# Designing a minibinder against ribosomal RNA small subunit methyltransferase G

A lone tryptophan stands out among the loops and arginine-rich helices of this site on ribosomal RNA small subunit methyltransferase G from Actinomycetes.

Target sequence: MTSPPAVAQELFGPGLARAQRYHDSLVNAGPVRGLNGPREVPVLWERHLINSALLACAPAELLPEGASVVDLGSGAGLTGIPLAIARPDLRLTLVDPLQRRITYLREIVAELGLDNVTVQRARAGDPDSLEAIGQFDVVTSRAVAPLGRLLRWSMPHVRPGGVLLAMKGRKAEDEIAALSASERRLAGELSVHELHSPDGEQHARVVVAGTRER

The starting design was a 65-residue minibinder that met the target with two helices.

Starting sequence: SAEEFVDELENLVDMIRYAQEKGASPELIQSLVDMTMEFIAMYREDYGTIYEDEVAEIEAFAASV

Predicted starting complex, target first:
């Protein structure tokens, strides 16, 4: 539980010690600060940190070197922080509306020395959100919301030629099929990609939305 | 999915129970209750009556806090 799975070395590389410190911070402070449930503590590596680090394995067409990336609804940082550790070349912005979460995110980003991470309090979907948050090469979110709602929150923040990368479970195709016509138009091109750890033992499914530049 | 969303709602219930058990501030507990109610509203908008028995139970718990 507190020890990282073997695949974590491959995914985080030199960042493994930072990933361990982040994990330990969530174990020690998460439940008491209302950041994650106590039943999530035993599965933080497998369910959250490893899955998020699999985003770092996305091909360059989806996650280019040096890309600007926003993690919308970042929470305790379970998507954005592992990604920032695994890919220090990315320029990450972590966004969440809740002050308690923003306070934690700023503390842990400073503690881990994550120079490539900015933290911002905002709520995607609010009338001012585009001006407050801006646009990015890549938008990511692990929010549990249905894909259609996620598209409405996220696609305004995708820069022309950029993409949304949405982590989804085994029902991703069902969610795509359920989209309204306006949601499909908002998404542009839609596809499902499987991302694999270098050893092939771990995989994640990501929905990709956006229009590519010609 | 509906199942994953209900799992997140149950995670929020776990967080509330843990906060109560540890004597957390009323402000923290209320913020968790408020988040739970917001997520329930989103759930019903998107999924209707799927798993409504479970969702209603979660709602009753949060309201009792």
């Amino acid at each position: 539980m507190t020890s990282p799975p073997a695949v974590a070395q491959e995914l985080f590389g030199p960042g493994l010690a930072r990933a361990q410190r982040y994990h330990d911070s969530l174990v020690n402070a998460g439940p008491v600060r209302g950041l994650n449930g106590p039943r999530e503590v035993p599965v933080l590596w497998e369910r959250h940190l490893i899955n998020s680090a699999l985003l770092a394995c996305a091909p360059a067409e989806l996650l280019p070197e040096g890309a600007s990336v926003v993690d919308l609804g970042s929470g305790a940082g379970l998507t954005g922080i592992p990604l920032a550790i695994a890919r220090p070349d990315l320029r990450l912005t972590l966004v969440d509306p809740l002050q308690r979460r923003i306070t934690y995110l700023r503390e842990i980003v400073a503690e881990l020395g994550l120079d490539n991470v900015t933290v911002q309090r905002a709520r995607a979907g609010d009338p001012d959100s585009l001006e407050a948050i801006g646009q990015f090469d890549v938008v990511t979110s692990r929010a549990v919301a249905p894909l259609g709602r996620l598209l409405r929150w996220s696609m305004p923040h995708v820069r022309p030629g950029g993409v949304l990368l949405a982590m989804k479970g085994r029902k991703a195709e069902d969610e795509i099929a359920a989209l309204s016509a306006s949601e499909r138009r908002l998404a542009g091109e839609l596809s499902v990609h499987e991302l694999h750890s270098p050893d092939g033992e771990q995989h994640a499914r990501v929905v990709v939305a956006g229009t590519r530049e010609r | 999915s509906a199942e994953e969303f209900v799992d997140e709602l149950e995670n929020l219930v776990d967080m509330i129970r843990y906060a109560q058990e540890k004597g957390a501030s009323p402000e923290l507990i209320q913020s968790l209750v408020d988040m739970t109610m917001e997520f329930i509203a989103m759930y019903r908008e998107d999924y209707g009556t799927i798993y409504e028995d479970e969702v209603a139970e979660i709602e009753a718990f949060a309201a009792s806090v």

All structures were computed, and every verdict on binding came from a prediction about the interface rather than a measurement. Each variant was compared with its parent sequence, the best design up to that point. Mutations always refer to the binder.

## Variant 1: N11D and F39S

In helix 1, N11 hydrogen-bonded to the backbone of target G37 and lay against target E40. F39, in helix 2, had no lasting target contact. The variant ranked worse and was dropped. It gave no reliable bound model, so the cost of adding a charge could not be separated from that of losing an aromatic ring.

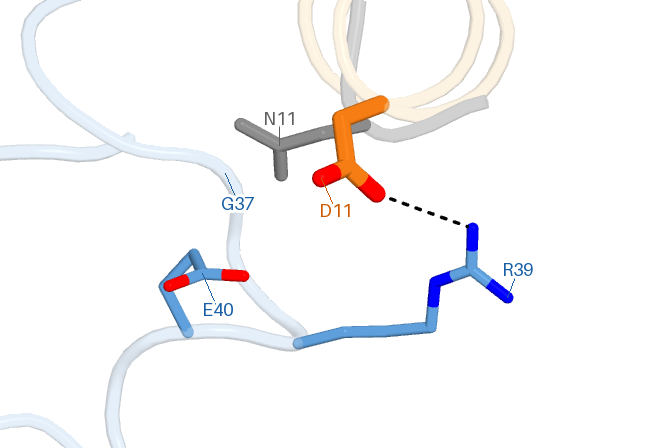
N11D near target G37, R39 and E40, with the old side chain in gray, the new one in orange and target residues in blue. Each close-up shows one of several predicted models, with close polar atoms joined by dashes; the text follows the consensus of the predictions, so the two can differ.

## Variant 2: M15N

M15, in helix 1, rested along the target loop from G34 to G37. With asparagine there, the design was predicted to bind more weakly, and methionine stayed. The bound arrangement was uncertain, but a short polar side chain probably could not cover the loop as flexible methionine did.

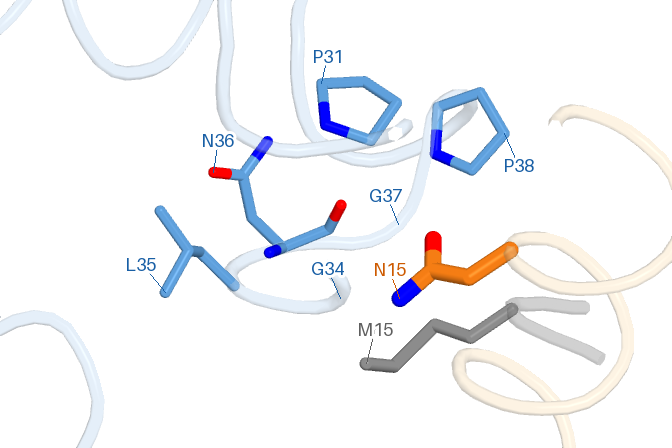
M15N beside target G34, L35, N36 and G37.

## Variant 3: N11D and S31D

N11 hydrogen-bonded to the backbone of target G37, and S31, in helix 2, to target R100. The double mutant ranked higher and became the parent sequence.

D11 kept the backbone bond despite the nearby negative charge of target E40. D31 formed a salt bridge with target R100, and binder E8 gained one with target R142. Extra acidity plausibly suited this arginine-rich surface, although neither mutation was tested alone.

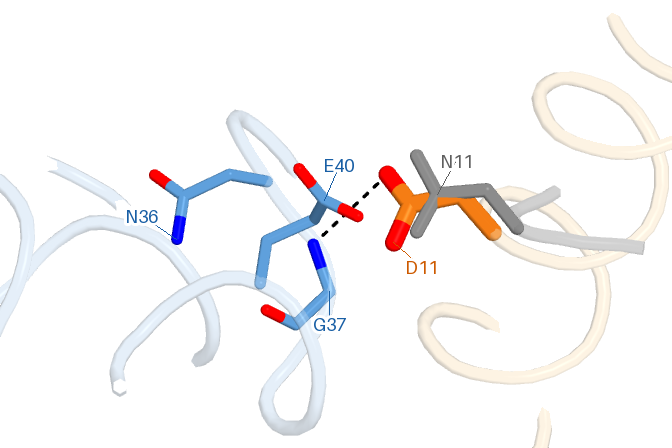
N11D with target N36, G37 and E40.

## Variant 4: E4L, D11H and L28D

In helix 1, E4 only grazed target A143 and G169, while D11 held the backbone of target G37. L28, in helix 2, leaned on target R33 and R100. The combination ranked far lower and was discarded. No dependable complex emerged, leaving a lost backbone bond or lost leucine packing as possibilities only.

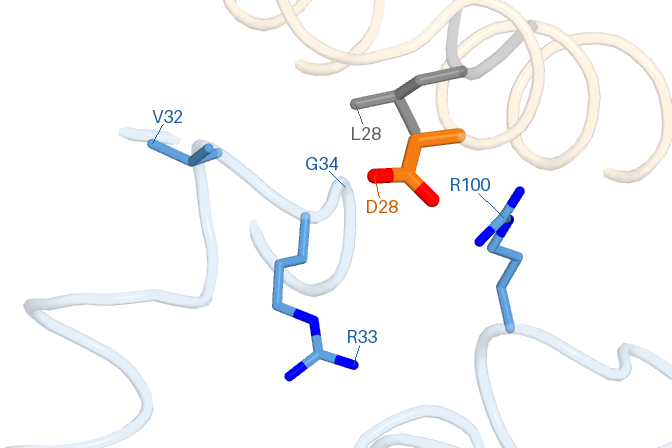
L28D among target V32, R33, G34 and R100.

## Variant 5: M35T

M35, in helix 2, lay against target L98 and R101. Threonine outperformed it in silico and was carried forward.

T35 hydrogen-bonded to target R100, and binder D46 gained packing against target R149. Binder M15, L28 and M42 lost their packing with target G37, R100 and R149, respectively. A polar partner for the arginine may have outweighed those losses.

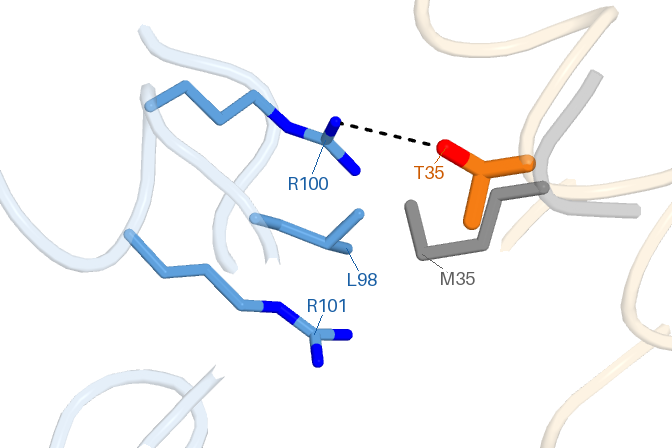
M35T beside target L98, R100 and R101.

## Variant 6: F5Y and L32Y

F5, in helix 1, touched target V144, and L32, in helix 2, sat against target G34. The variant was predicted to bind far more weakly, so the parent sequence stood. It could not be placed reliably on the target. A glycine allows close approach, so tyrosine at position 32 may have crowded the loop, though the new hydroxyl at position 5 could also have mattered.

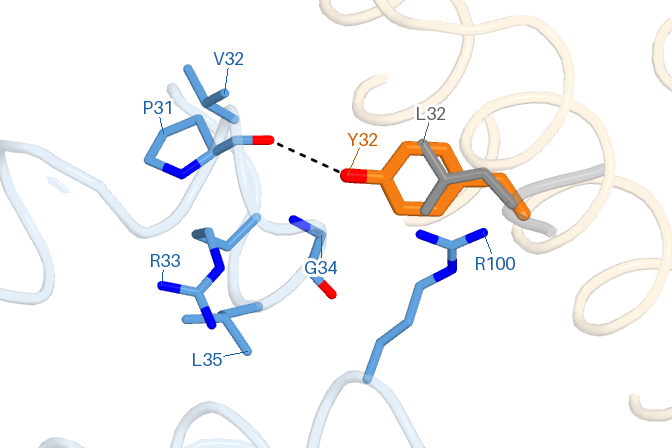
L32Y with target P31 through L35 and R100.

## Variant 7: E3K and Y47R

E3, in helix 1, formed a salt bridge with target K171, while Y47, in helix 2, rested on target P146. This pair underperformed in silico and was not kept.

K3 had no stable target partner, R47 still touched P146, and binder M42 regained target R149. The lost bridge and the added positive charge near a basic surface were both plausible causes.

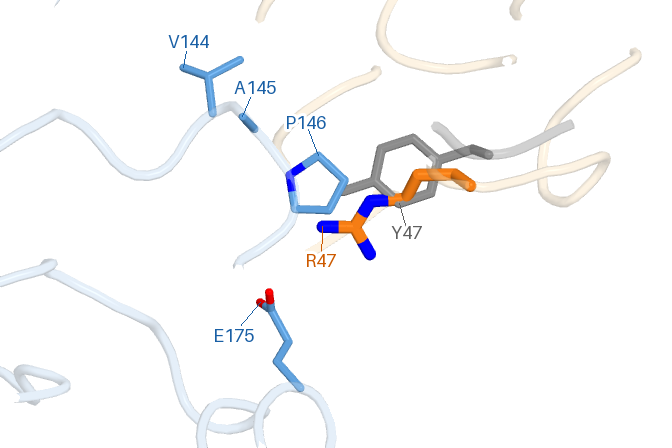
Y47R near target V144, A145, P146 and E175.

## Variant 8: D14I and L28K

D14, in helix 1, made a salt bridge with target R39, and L28 contacted target R33. The variant ranked far worse and was set aside. With no trustworthy bound model, the explanation rested on chemistry: isoleucine cannot form a salt bridge, and lysine would bring positive charge toward an arginine.

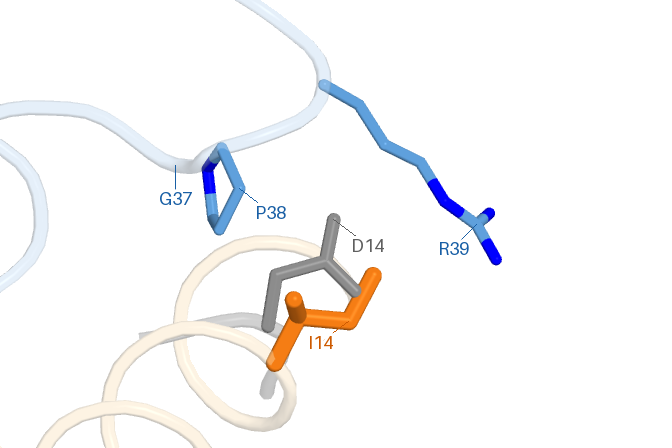
D14I beside target G37, P38 and R39.

## Variant 9: P26K, T35E and F39S

All three positions lay in helix 2. P26 had no persistent target contact, T35 hydrogen-bonded to target R100, and F39 just brushed target R101. The variant was predicted to bind more tightly and became the parent sequence.

E35 lay against target L98 and formed salt bridges with target R100 and R101, while binder D31 lost its bridge to R100. K26 and S39 made no lasting target contacts. Glutamate's reach and charge offered the most visible explanation, but its contribution was not isolated. F39S had also appeared in variant 1, a reminder that a group's result need not apply to each member.

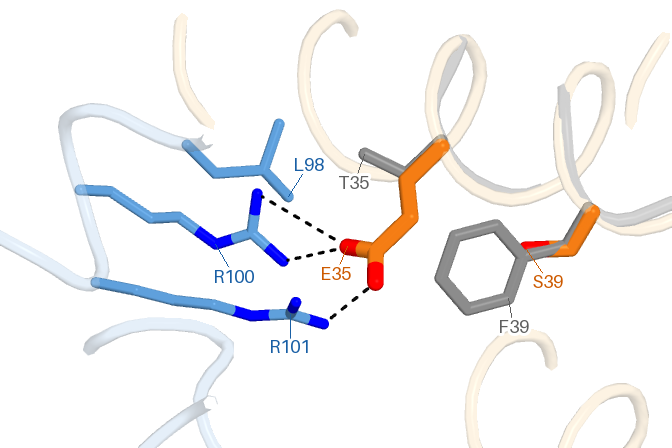
T35E and F39S with target L98, R100 and R101.

## Variant 10: E35W and D46T

E35 engaged target L98, R100 and R101. Farther along helix 2, D46 touched target P146 and formed a salt bridge with target R149. Together the mutations were expected to hurt greatly, and neither was retained. The binding geometry was unresolved, but removing two acidic partners of arginines was a likely cost.

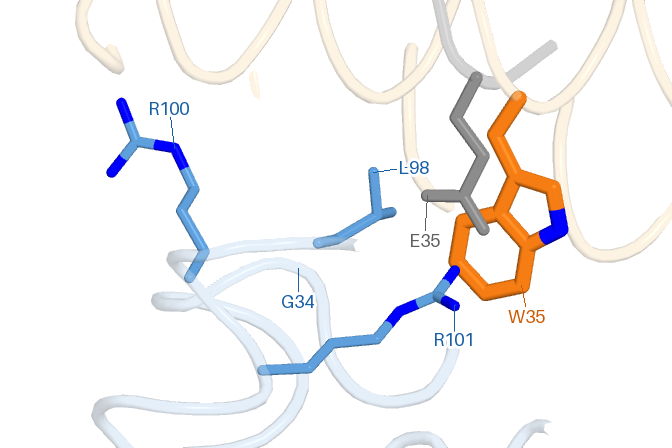
E35W near target G34, L98, R100 and R101.

## Variant 11: L28S, D31W and D46Y

L28 lay against target R33, D31 scarcely reached target R100, and D46 engaged target P146 and R149. The variant ranked far lower and was dropped. No convincing complex was obtained. Reduced packing at position 28, added bulk at 31 or lost charge at 46 could each have contributed.

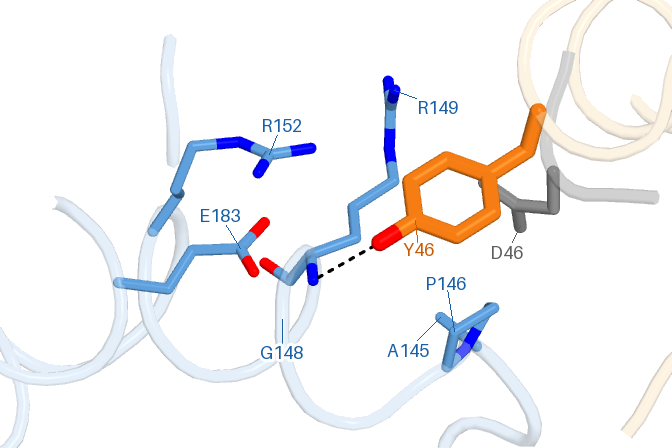
D46Y with target A145, P146, R149 and R152.

## Variant 12: L28I

L28, which contacted target R33, was replaced by its isomer. The design was predicted to bind much more weakly, and leucine remained.

I28 still touched R33. Binder M15 regained packing with target G37, while binder D11 lost its hydrogen bond to that residue's backbone. Branching closer to the helix backbone may have shifted the fit, although these modest changes did not fully explain so large a drop.

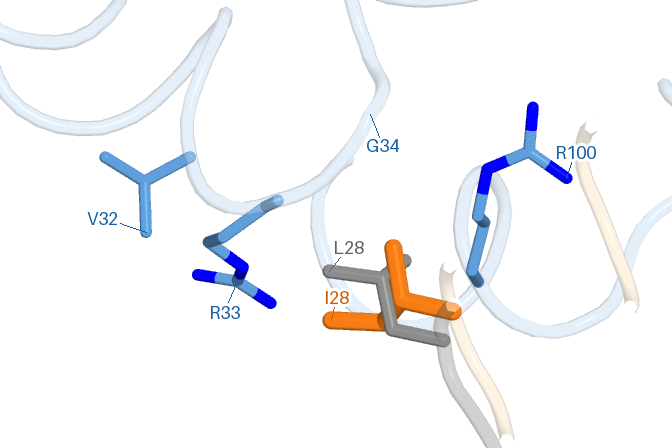
L28I among target V32, R33, G34 and R100.

## Variant 13: L28Q

The same leucine beside target R33 became glutamine. This variant ranked worse than the parent sequence and was not adopted.

Q28 hydrogen-bonded to the backbone of target V32 instead of packing against R33, and binder M42 regained target R149. The new bond apparently did not repay the loss of leucine's nonpolar fit.

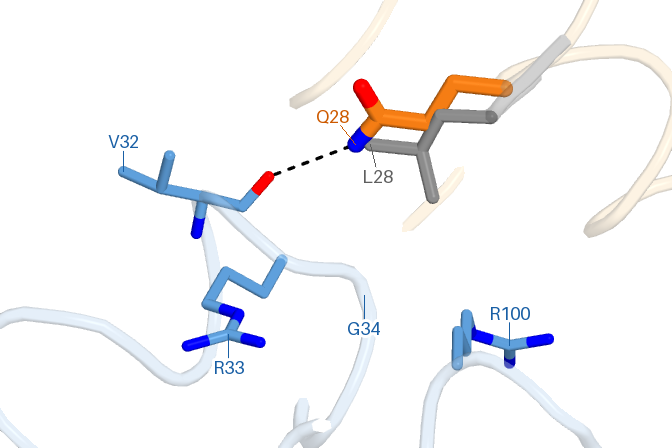
L28Q beside target V32, R33, G34 and R100.

## Variant 14: E35F

E35 touched target L98 and bridged target R100 and R101. Phenylalanine underperformed by a wide margin in silico, so glutamate stayed.

F35 packed against L98 and R101 but could form no salt bridges. Binder D11 and M42 gained packing with target E40 and R149, respectively. This single mutation suggested that charge pairing mattered more here than hydrophobic coverage.

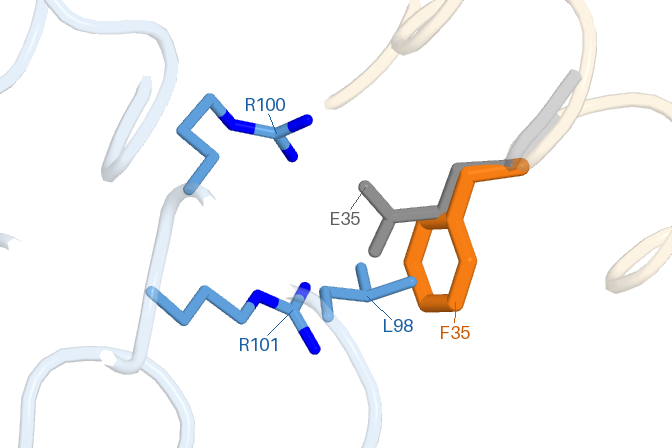
E35F with target L98, R100 and R101.

## Variant 15: Y18F, E35P and D46L

Y18, in helix 1, nestled against target P31, V32 and P38. E35 paired with target R100 and R101, and D46 with target R149. The variant ranked far worse and was discarded. Its placement was uncertain, but two acids were gone and proline probably disturbed helix 2. The effect of removing the tyrosine hydroxyl remained unknown.

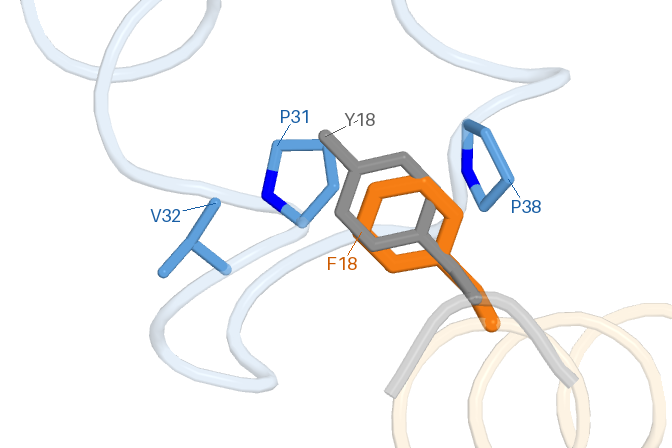
Y18F beside target P31, V32 and P38.

## The final design

Variant 9 was the best overall and ranked far better than the start. It carried N11D, P26K, S31D, M35E and F39S.

Final sequence: SAEEFVDELEDLVDMIRYAQEKGASKELIQDLVDETMESIAMYREDYGTIYEDEVAEIEAFAASV

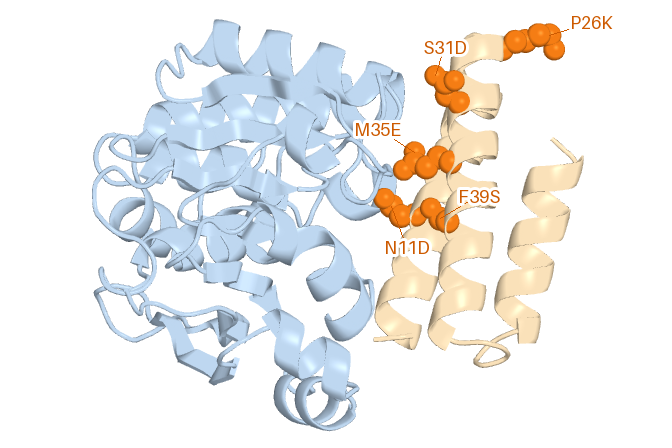
The final complex, with the target in pale blue, the binder in pale orange and side chains that differ from the start as orange spheres.

## What this target wants from a binder

The predictions favored acidic side chains facing the target's arginines. Binder position 35 gave the clearest evidence: threonine ranked above methionine, and glutamate, reaching target R100 and R101, ranked far above phenylalanine. In the confidently modelled final complex, binder E8, D14 and E38 paired with target R142, R39 and R123, respectively, while binder E45 and D46 shared target R149.

Along the target stretch from P31 to P38, the predictions favored well-fitted nonpolar side chains, especially methionine at binder position 15 and leucine at 28. Binder Y18 and L32 extended that packing, and D11 supplied a hydrogen bond to the target backbone. Elsewhere, binder F5, Y47 and M42 covered target V144, P146 and the lone tryptophan, W153, respectively, although no single mutation tested them.

The predictions disfavored asparagine at binder position 15, isoleucine or glutamine at 28, and an aromatic ring at 35. Less directly, the combined mutations argued against removing the acids at 14 and 46, enlarging L32, or placing proline in the middle of helix 2.